# Exploring a minibinder for a peptidase C51 domain-containing protein

Our target is a peptidase C51 domain-containing protein from Pseudanabaena.

Target sequence: MPKNLMSLSAVALSTLFLATAGAANAEECVTGARAMVSWATQSNIPTLAPTYGAATMVTSATKNGYRVDNNPAGCSDSKPCLLIYPKTYGNSINTTYGHVAVLYSKTSNNRYNIADSNGICGGDRKRCTTSPNFSKALVIHPKN

Starting binder: SKEEAKRILKTIISIAELMVEALEEFPEVKDEEQKEEFDYSHNQIAKALWQIIKEEGLEEFEKDLEDLFDENDTFLIKYKKALKLAKKMLKKLN

Computed backbone of the complex, before any changes:
Amino acid sequence: MPKNLMSLSAVALSTLFLATAGAANAEECVTGARAMVSWATQSNIPTLAPTYGAATMVTSATKNGYRVDNNPAGCSDSKPCLLIYPKTYGNSINTTYGHVAVLYSKTSNNRYNIADSNGICGGDRKRCTTSPNFSKALVIHPKN
Amino acid sequence: SKEEAKRILKTIISIAELMVEALEEFPEVKDEEQKEEFDYSHNQIAKALWQIIKEEGLEEFEKDLEDLFDENDTFLIKYKKALKLAKKMLKKLN
């Protein structure tokens, strides 16, 4: 692995990028979602890495043994999941890094309870019902 | 089964698309921990693709799979190759 230039340069660039407007927007949805999900707050699941946003959450979750897939099954109020929208998701999501919400249980055919900040539900840490396109959206499941 | 393979391929496509969209904006990964995580995720994808090739008789894609392990490729190229391969395999199973 080519390591000799990375530790200094990568830290500096990550810190600089965190100061931008793009980093602030990514932090708002991630911070809100993590605050609503106790296992995410108490886990080694990823600190926000604004350069790669939701992609960092997915790759960090994968490396730390969390299941990531397109399947909302098993998510509930007692076992909430993280819901990841890529920025290429479509018209309803338009962020530099995609969007992160909390996924709860299904309420009816193709409708789900979610909660988010600065996004779909129109508030801060606000719940709503929506119909995610799980052919594009990803779910990070709690362990066990 | 064929249906389980399709579900796994759709997940791989979603993950690879997420990685490509992020890497197109910032293609040079400098943080060591991110390099390790991106490499791990790519290796897990490659392993899953290999398992599907073996279990579903898709040996026509073995050379494409081998191409995913080019150490000279950037992460952007690696994930684009994985995405392309997963889409080809899903199309073959449809």

Every structure and outcome we discuss is computed by a prediction model, so real binding may differ.

## Step 1: E32L+E36A+Y40Q

We begin in the binder's second helix with E32L+E36A+Y40Q, which is predicted to bind far worse. Originally, E32 has no lasting target contact, E36 grazes target K63, and Y40 rests against target T62 and K63. The variant cannot be placed reliably. Losing the broad aromatic ring is a plausible cause, but we cannot separate the three mutations. The starting design remains the current lead.

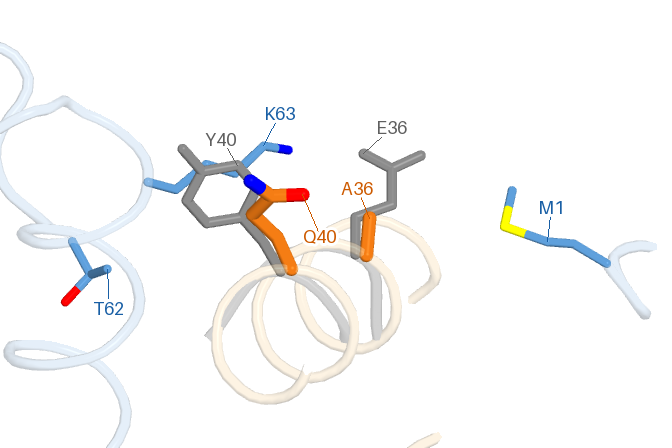
Y40Q and E36A overlaid on the earlier pose near target T62 and K63, with old side chains gray, new ones orange and target residues blue. These views use one predicted model apiece and draw its polar contacts as dashes; the text goes by what most predictions agree on, which may be fewer bonds.

## Step 2: D64E+T74K+K87E

Next comes D64E+T74K+K87E, and the predicted effect is positive. These binder positions lie in the third helix, a loop and the fourth helix, respectively. None holds a contact with the target before or after, so the contacts do not explain the gain. We carry all three mutations forward in the current lead.

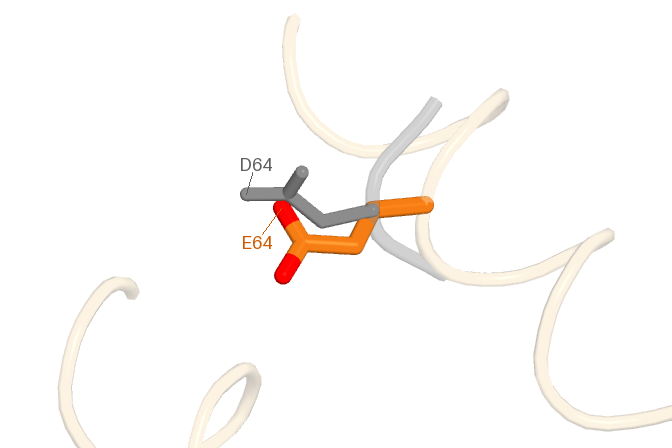
D64E, with no target residue near enough to draw.

## Step 3: F26D+F38E+F75P

Replacing three binder phenylalanines, F26D+F38E+F75P is predicted to be very damaging. In the current lead, loop residue F26 lies against target T51 and Y52, with a backbone hydrogen bond to Y52; aspartate keeps only the Y52 packing. F38 touches target Y52 and T59, whereas glutamate holds neither. Position 75 stays out of contact.

The binder also shifts, losing backbone hydrogen bonds from its E21 to target K87 and its E28 to target Y52. Charges probably substitute poorly for rings around that tyrosine, although the proline could contribute too.

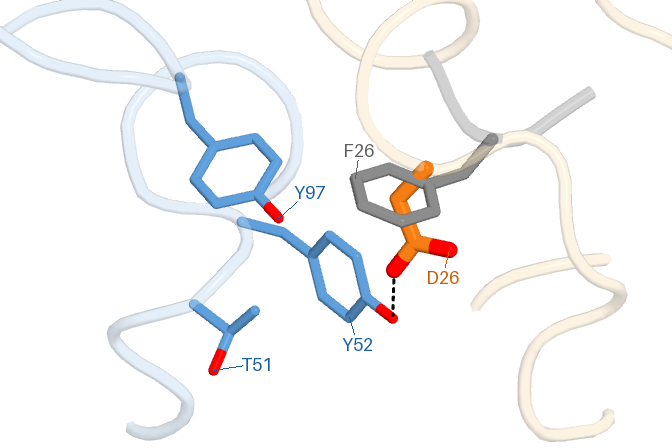
F26D beside target T51, Y52 and Y97.

## Step 4: A22W

Now take a single mutation in the first helix, A22W, which is predicted to bind much more weakly. The alanine sits against target Y52, and with tryptophan no dependable pose emerges. We can infer that a space suited to a methyl group cannot take a double ring.

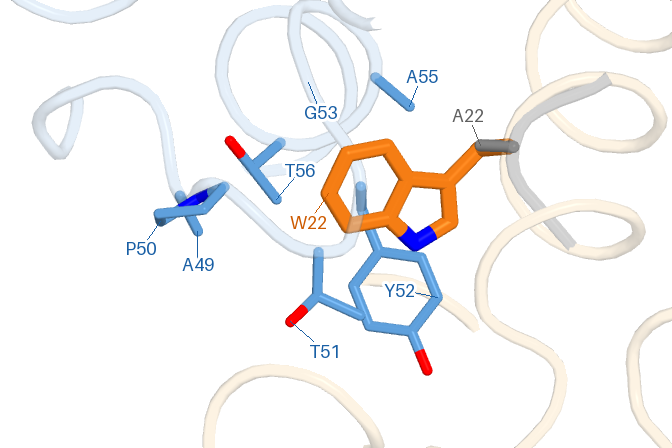
A22W overlaid on the earlier pose, near target T51, Y52 and A55.

## Step 5: E21V

For E21V, the predicted effect is strongly negative. This first-helix glutamate meets target P86 and K87, and hydrogen bonds with K87 and T88, including their backbone. The variant has no convincing placement. Valine's side chain cannot accept hydrogen bonds, which likely removes an anchor to this target loop.

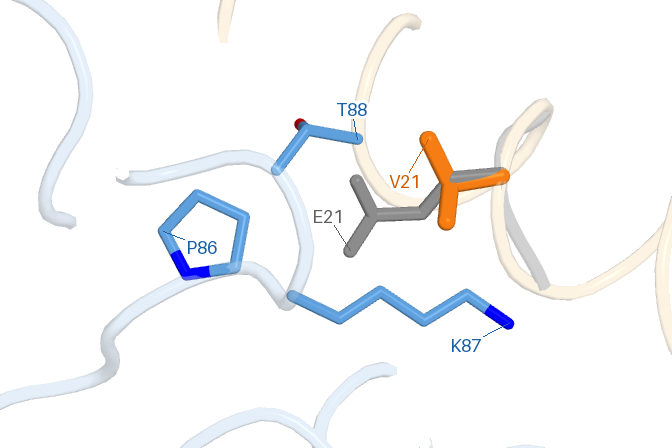
E21V on the earlier pose, with target P86, K87 and T88.

## Step 6: M19F+L23F+E28I

By the score, M19F+L23F+E28I is far inferior to the current lead. Beforehand, binder M19 touches target T59, L23 brushes target Y52, and E28 makes a backbone hydrogen bond to that tyrosine. Afterward, the arrangement is uncertain. Two new rings may crowd the first helix's contact face, though neither is tested alone.

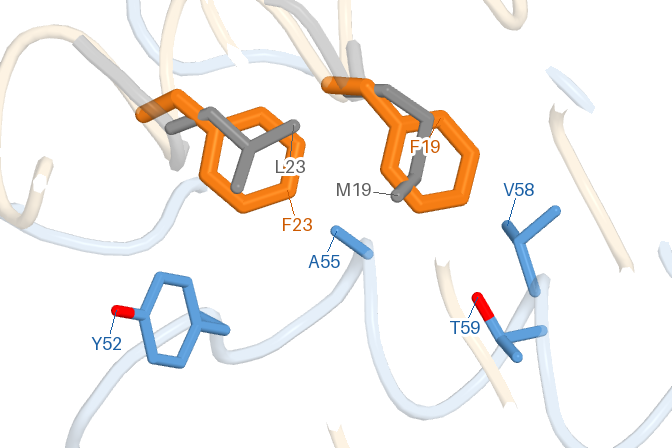
M19F and L23F with target Y52, A55, V58 and T59.

## Step 7: I15S+A22S+E25Y

The combination I15S+A22S+E25Y is predicted to bind much worse. Binder I15 nestles against target V58, V68 and L138, A22 meets target Y52, and E25 forms a salt bridge with target K87. No clear pose survives the mutations. The serines may weaken nonpolar packing, and tyrosine removes a charge, but their shares are unknown.

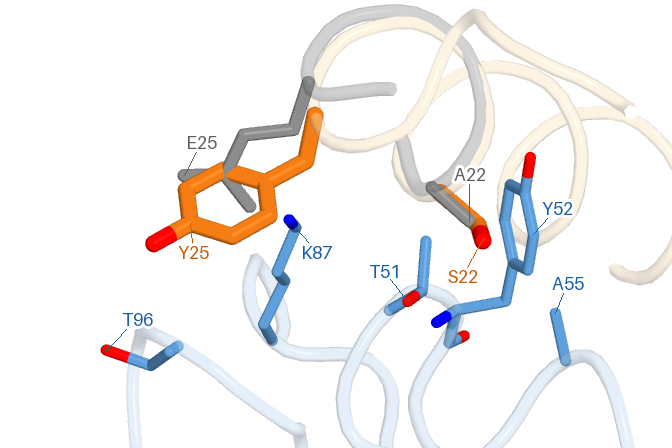
A22S and E25Y on the earlier pose, near target Y52, A55 and K87.

## Step 8: E37S

Back in the second helix, E37S is predicted to be highly damaging. The glutamate stretches along target T59, S60 and K63, while the serine variant finds no reliable position. Serine is probably too short to cover this stretch of helix, and it gives up a negative charge near the lysine.

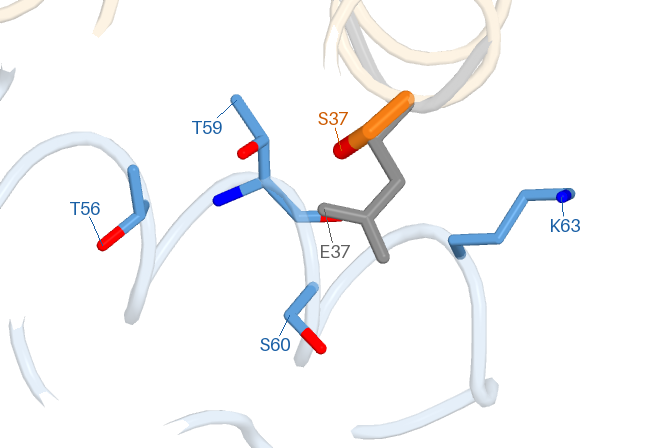
E37S on the earlier pose, beside target T59, S60 and K63.

## Step 9: F26R

With F26R, the design is predicted to bind far more weakly. Phenylalanine supplies the binder loop's packing against target T51 and Y52; with arginine, the model cannot settle on a complex. Arginine is large too, so the ring's shape and nonpolar character seem to matter beyond bulk.

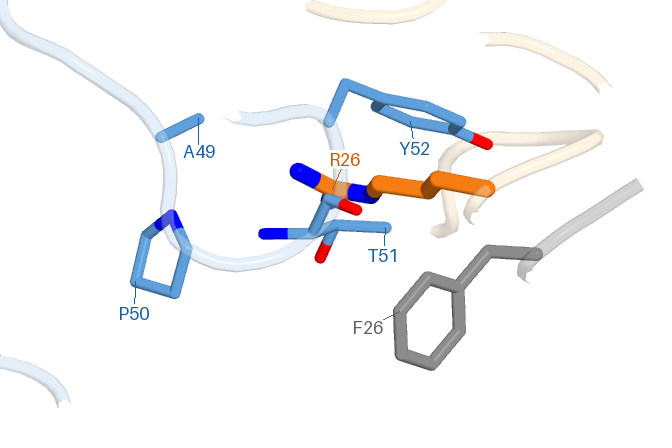
F26R on the earlier pose, next to target T51 and Y52.

## Step 10: F75D

In the fourth helix, F75D is predicted to be advantageous. Neither side chain makes a lasting target contact. Elsewhere, binder M19 gains packing against target A55, and binder L23 against target Y52. Meanwhile, the binder loses I15's contact with target V58, E25's salt bridge to target K87, and E28's backbone hydrogen bond to target Y52.

The benefit appears indirect, and this mixed exchange does not clearly explain it. F75D joins the current lead.

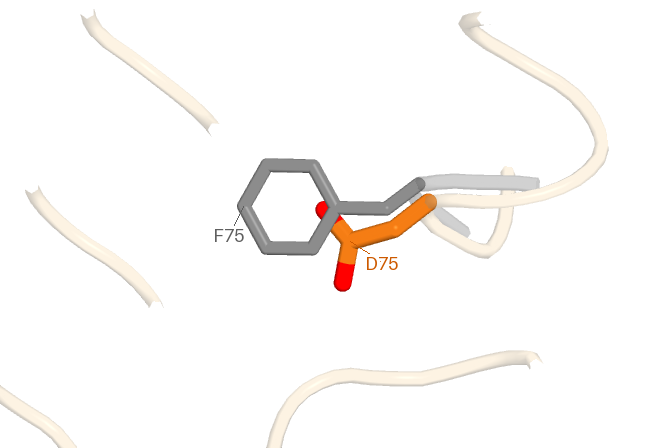
F75D, with no target residue close enough to show.

## Step 11: L23F+E36K+Y40K

We turn to L23F+E36K+Y40K, whose predicted effect is sharply negative. Binder L23 now rests on target Y52, E36 skims target K63, and Y40 covers target T62 and K63. The variant lacks a trustworthy pose. The new lysines might repel K63, though losing the tyrosine ring or enlarging position 23 could also be responsible.

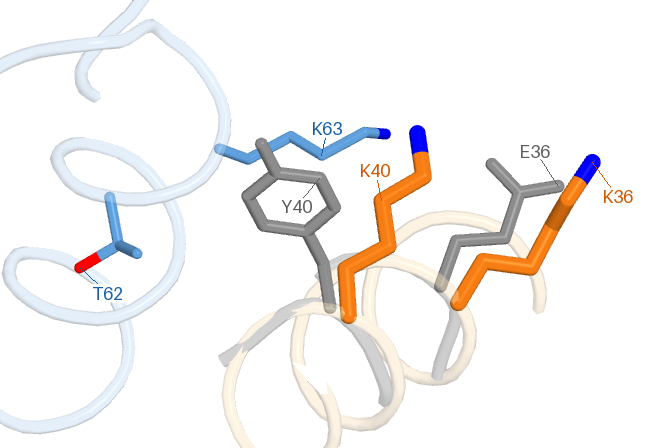
Y40K and E36K on the earlier pose, by target T62 and K63.

## Step 12: F26M

On its own, F26M is predicted to bind much worse than the current lead. The loop's contacts with target T51 and Y52 give way to an unresolved complex. Methionine is nonpolar but flexible, which suggests that this site wants a flat aromatic surface as well as hydrophobicity.

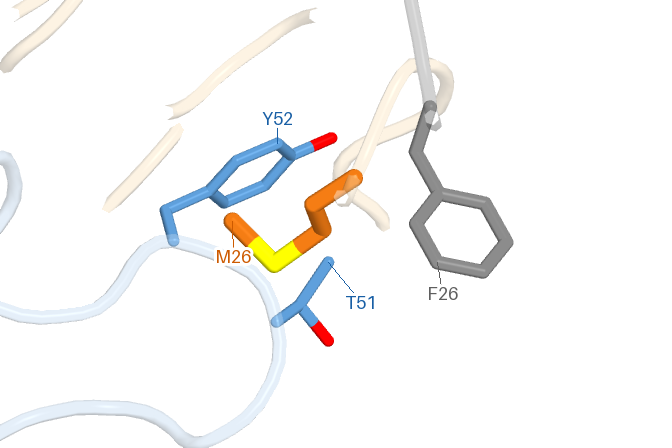
F26M on the earlier pose, alongside target T51 and Y52.

## Step 13: E21K+A22Y+F38N

Together, E21K+A22Y+F38N is predicted to be severely damaging. Binder E21 hydrogen bonds to target K87 and T88, while binder A22 and F38 both touch target Y52. The variant cannot be positioned with confidence. We have reversed a charge, enlarged a small residue and removed a ring, and any of these might suffice.

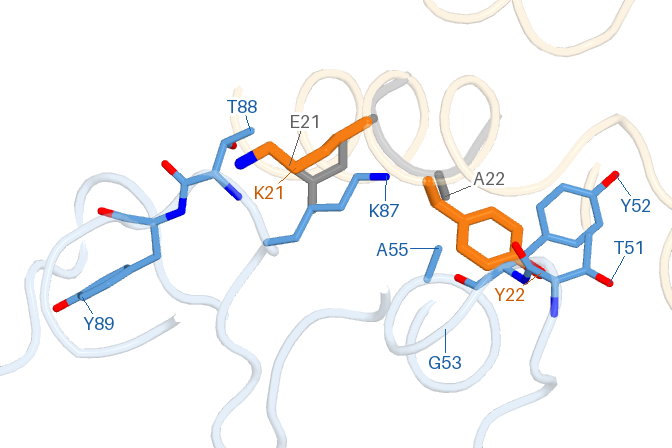
A22Y and E21K on the earlier pose, near target Y52, K87 and T88.

## Step 14: E37T

Revisiting position 37, we find E37T greatly inferior by the score. Where glutamate lies along target T59, S60 and K63, threonine yields no dependable arrangement. Like serine, it is short and neutral, strengthening the inference that reach, charge or both matter here.

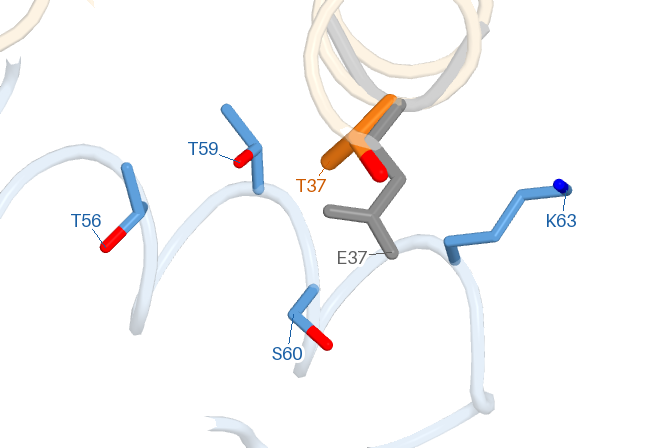
E37T on the earlier pose, facing target T59, S60 and K63.

## Step 15: F26Q+F38V+F61L

The variant F26Q+F38V+F61L is predicted to bind far more weakly. Binder F26 and F38 both press against target Y52, while F61, in the third helix, has no persistent target contact. The new complex is poorly defined. Losing the rings around Y52 fits earlier steps, although F61L could also disturb the binder's fold.

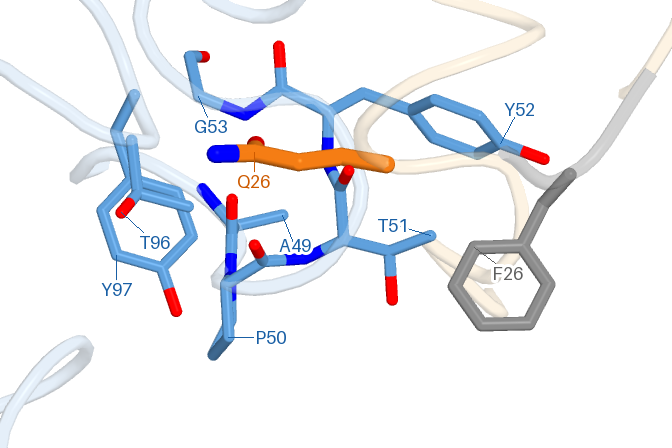
F26Q on the earlier pose, among target T51, Y52 and Y97.

## Step 16: T11V+L18V+E37F

For T11V+L18V+E37F, we get a large negative predicted effect. Binder T11 touches target D69 and hydrogen bonds to target N70; L18 fits against target A55, V58 and P86; E37 lines the target helix. No reliable pose remains. Valine lacks threonine's hydroxyl and leucine's reach, and phenylalanine lacks glutamate's charge, so each mutation is a possible cause.

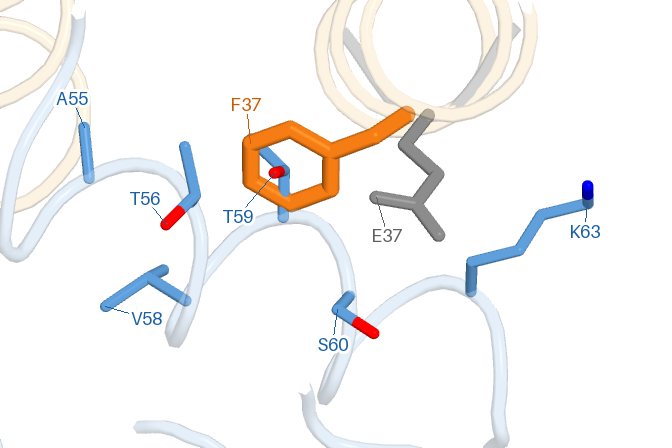
E37F on the earlier pose, near target T59, S60 and K63.

## Step 17: L23I+F26M+E28A

Around the end of the first helix, L23I+F26M+E28A is predicted to bind far worse. All three original residues touch target Y52, E28 only lightly, and none of the replacements holds a target contact. Binder V29 and F38 also lose Y52, and E37 loses target K63. Binder E25 regains its salt bridge to target K87, apparently too little to offset the lost packing.

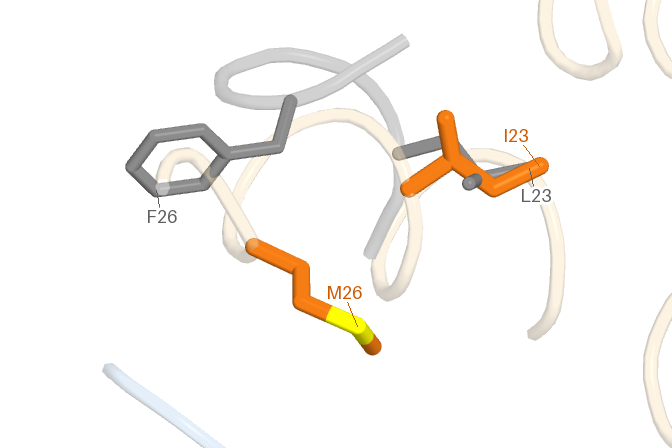
F26M and L23I, with the old binder overlaid on the new pose and no target residue near enough to draw.

## Step 18: E21L+L23A+E28D

By the score, E21L+L23A+E28D is much inferior. In the current lead, E21 engages target P86, K87 and T88, while L23 and, faintly, E28 meet target Y52. The variant's placement is uncertain. Leucine, like valine, cannot reproduce glutamate's side-chain hydrogen bonds, though shortening the other two residues may add to the loss.

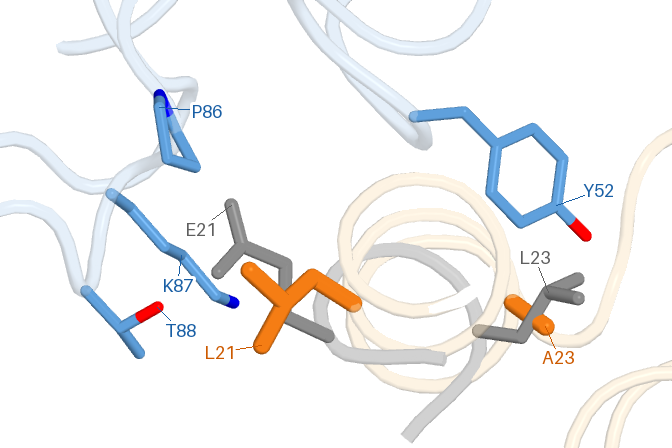
E21L and L23A on the earlier pose, with target Y52, P86, K87 and T88.

## Step 19: S14K+L18E+A22K

Along the first helix, S14K+L18E+A22K is predicted to be strongly damaging. Binder S14 hydrogen bonds to target N70 and the backbone of target S135, L18 occupies a nonpolar patch, and A22 abuts target Y52. The model offers no convincing complex afterward. Long, charged side chains probably fit poorly on this closely packed face.

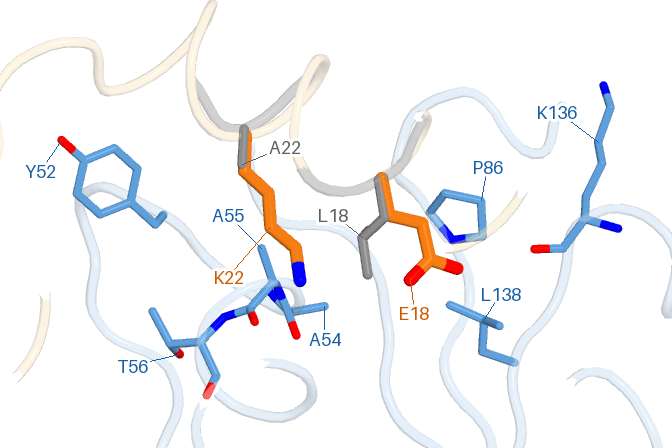
L18E and A22K on the earlier pose, near target Y52, A55, P86 and L138.

## The resulting design and what the target wants

The best design overall carries D64E+T74K+F75D+K87E and is predicted to bind far better than the start.

Final sequence: SKEEAKRILKTIISIAELMVEALEEFPEVKDEEQKEEFDYSHNQIAKALWQIIKEEGLEEFEKELEDLFDENDKDLIKYKKALKLAEKMLKKLN

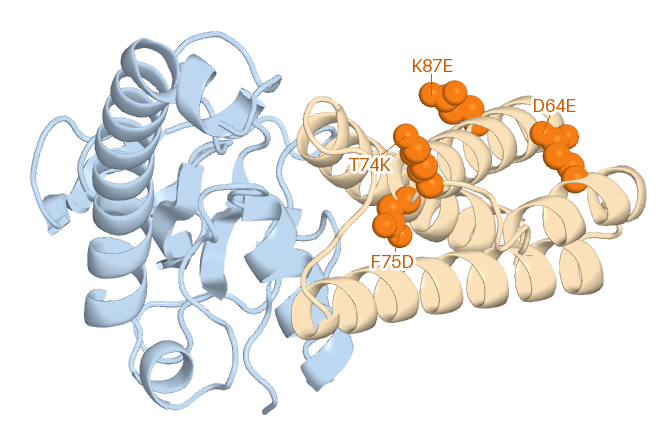
The final complex, with the target pale blue, the binder pale orange and the mutated side chains as orange spheres.

Notice that both gains come from positions without steady target contacts, while every step that alters a contacting residue fares much worse.

The predictions favor surrounding target Y52 with an aromatic binder F26 and a small A22. They also favor glutamate at binder position 21, hydrogen bonding to target K87 and T88, and at 37, reaching along target T59, S60 and K63. Single mutations support each of these choices.

With less certainty, contacts and combined mutations favor keeping the binder's small, polar T11 and S14 near target N70, its nonpolar I15, L18, M19 and L23 along the first helix, and its aromatic F38 and Y40 on the second.

What the predictions advise against is bulk at binder position 22, losing the ring at 26, nonpolar replacements at 21 and short, neutral ones at 37. They favor preserving this face and seeking gains away from it.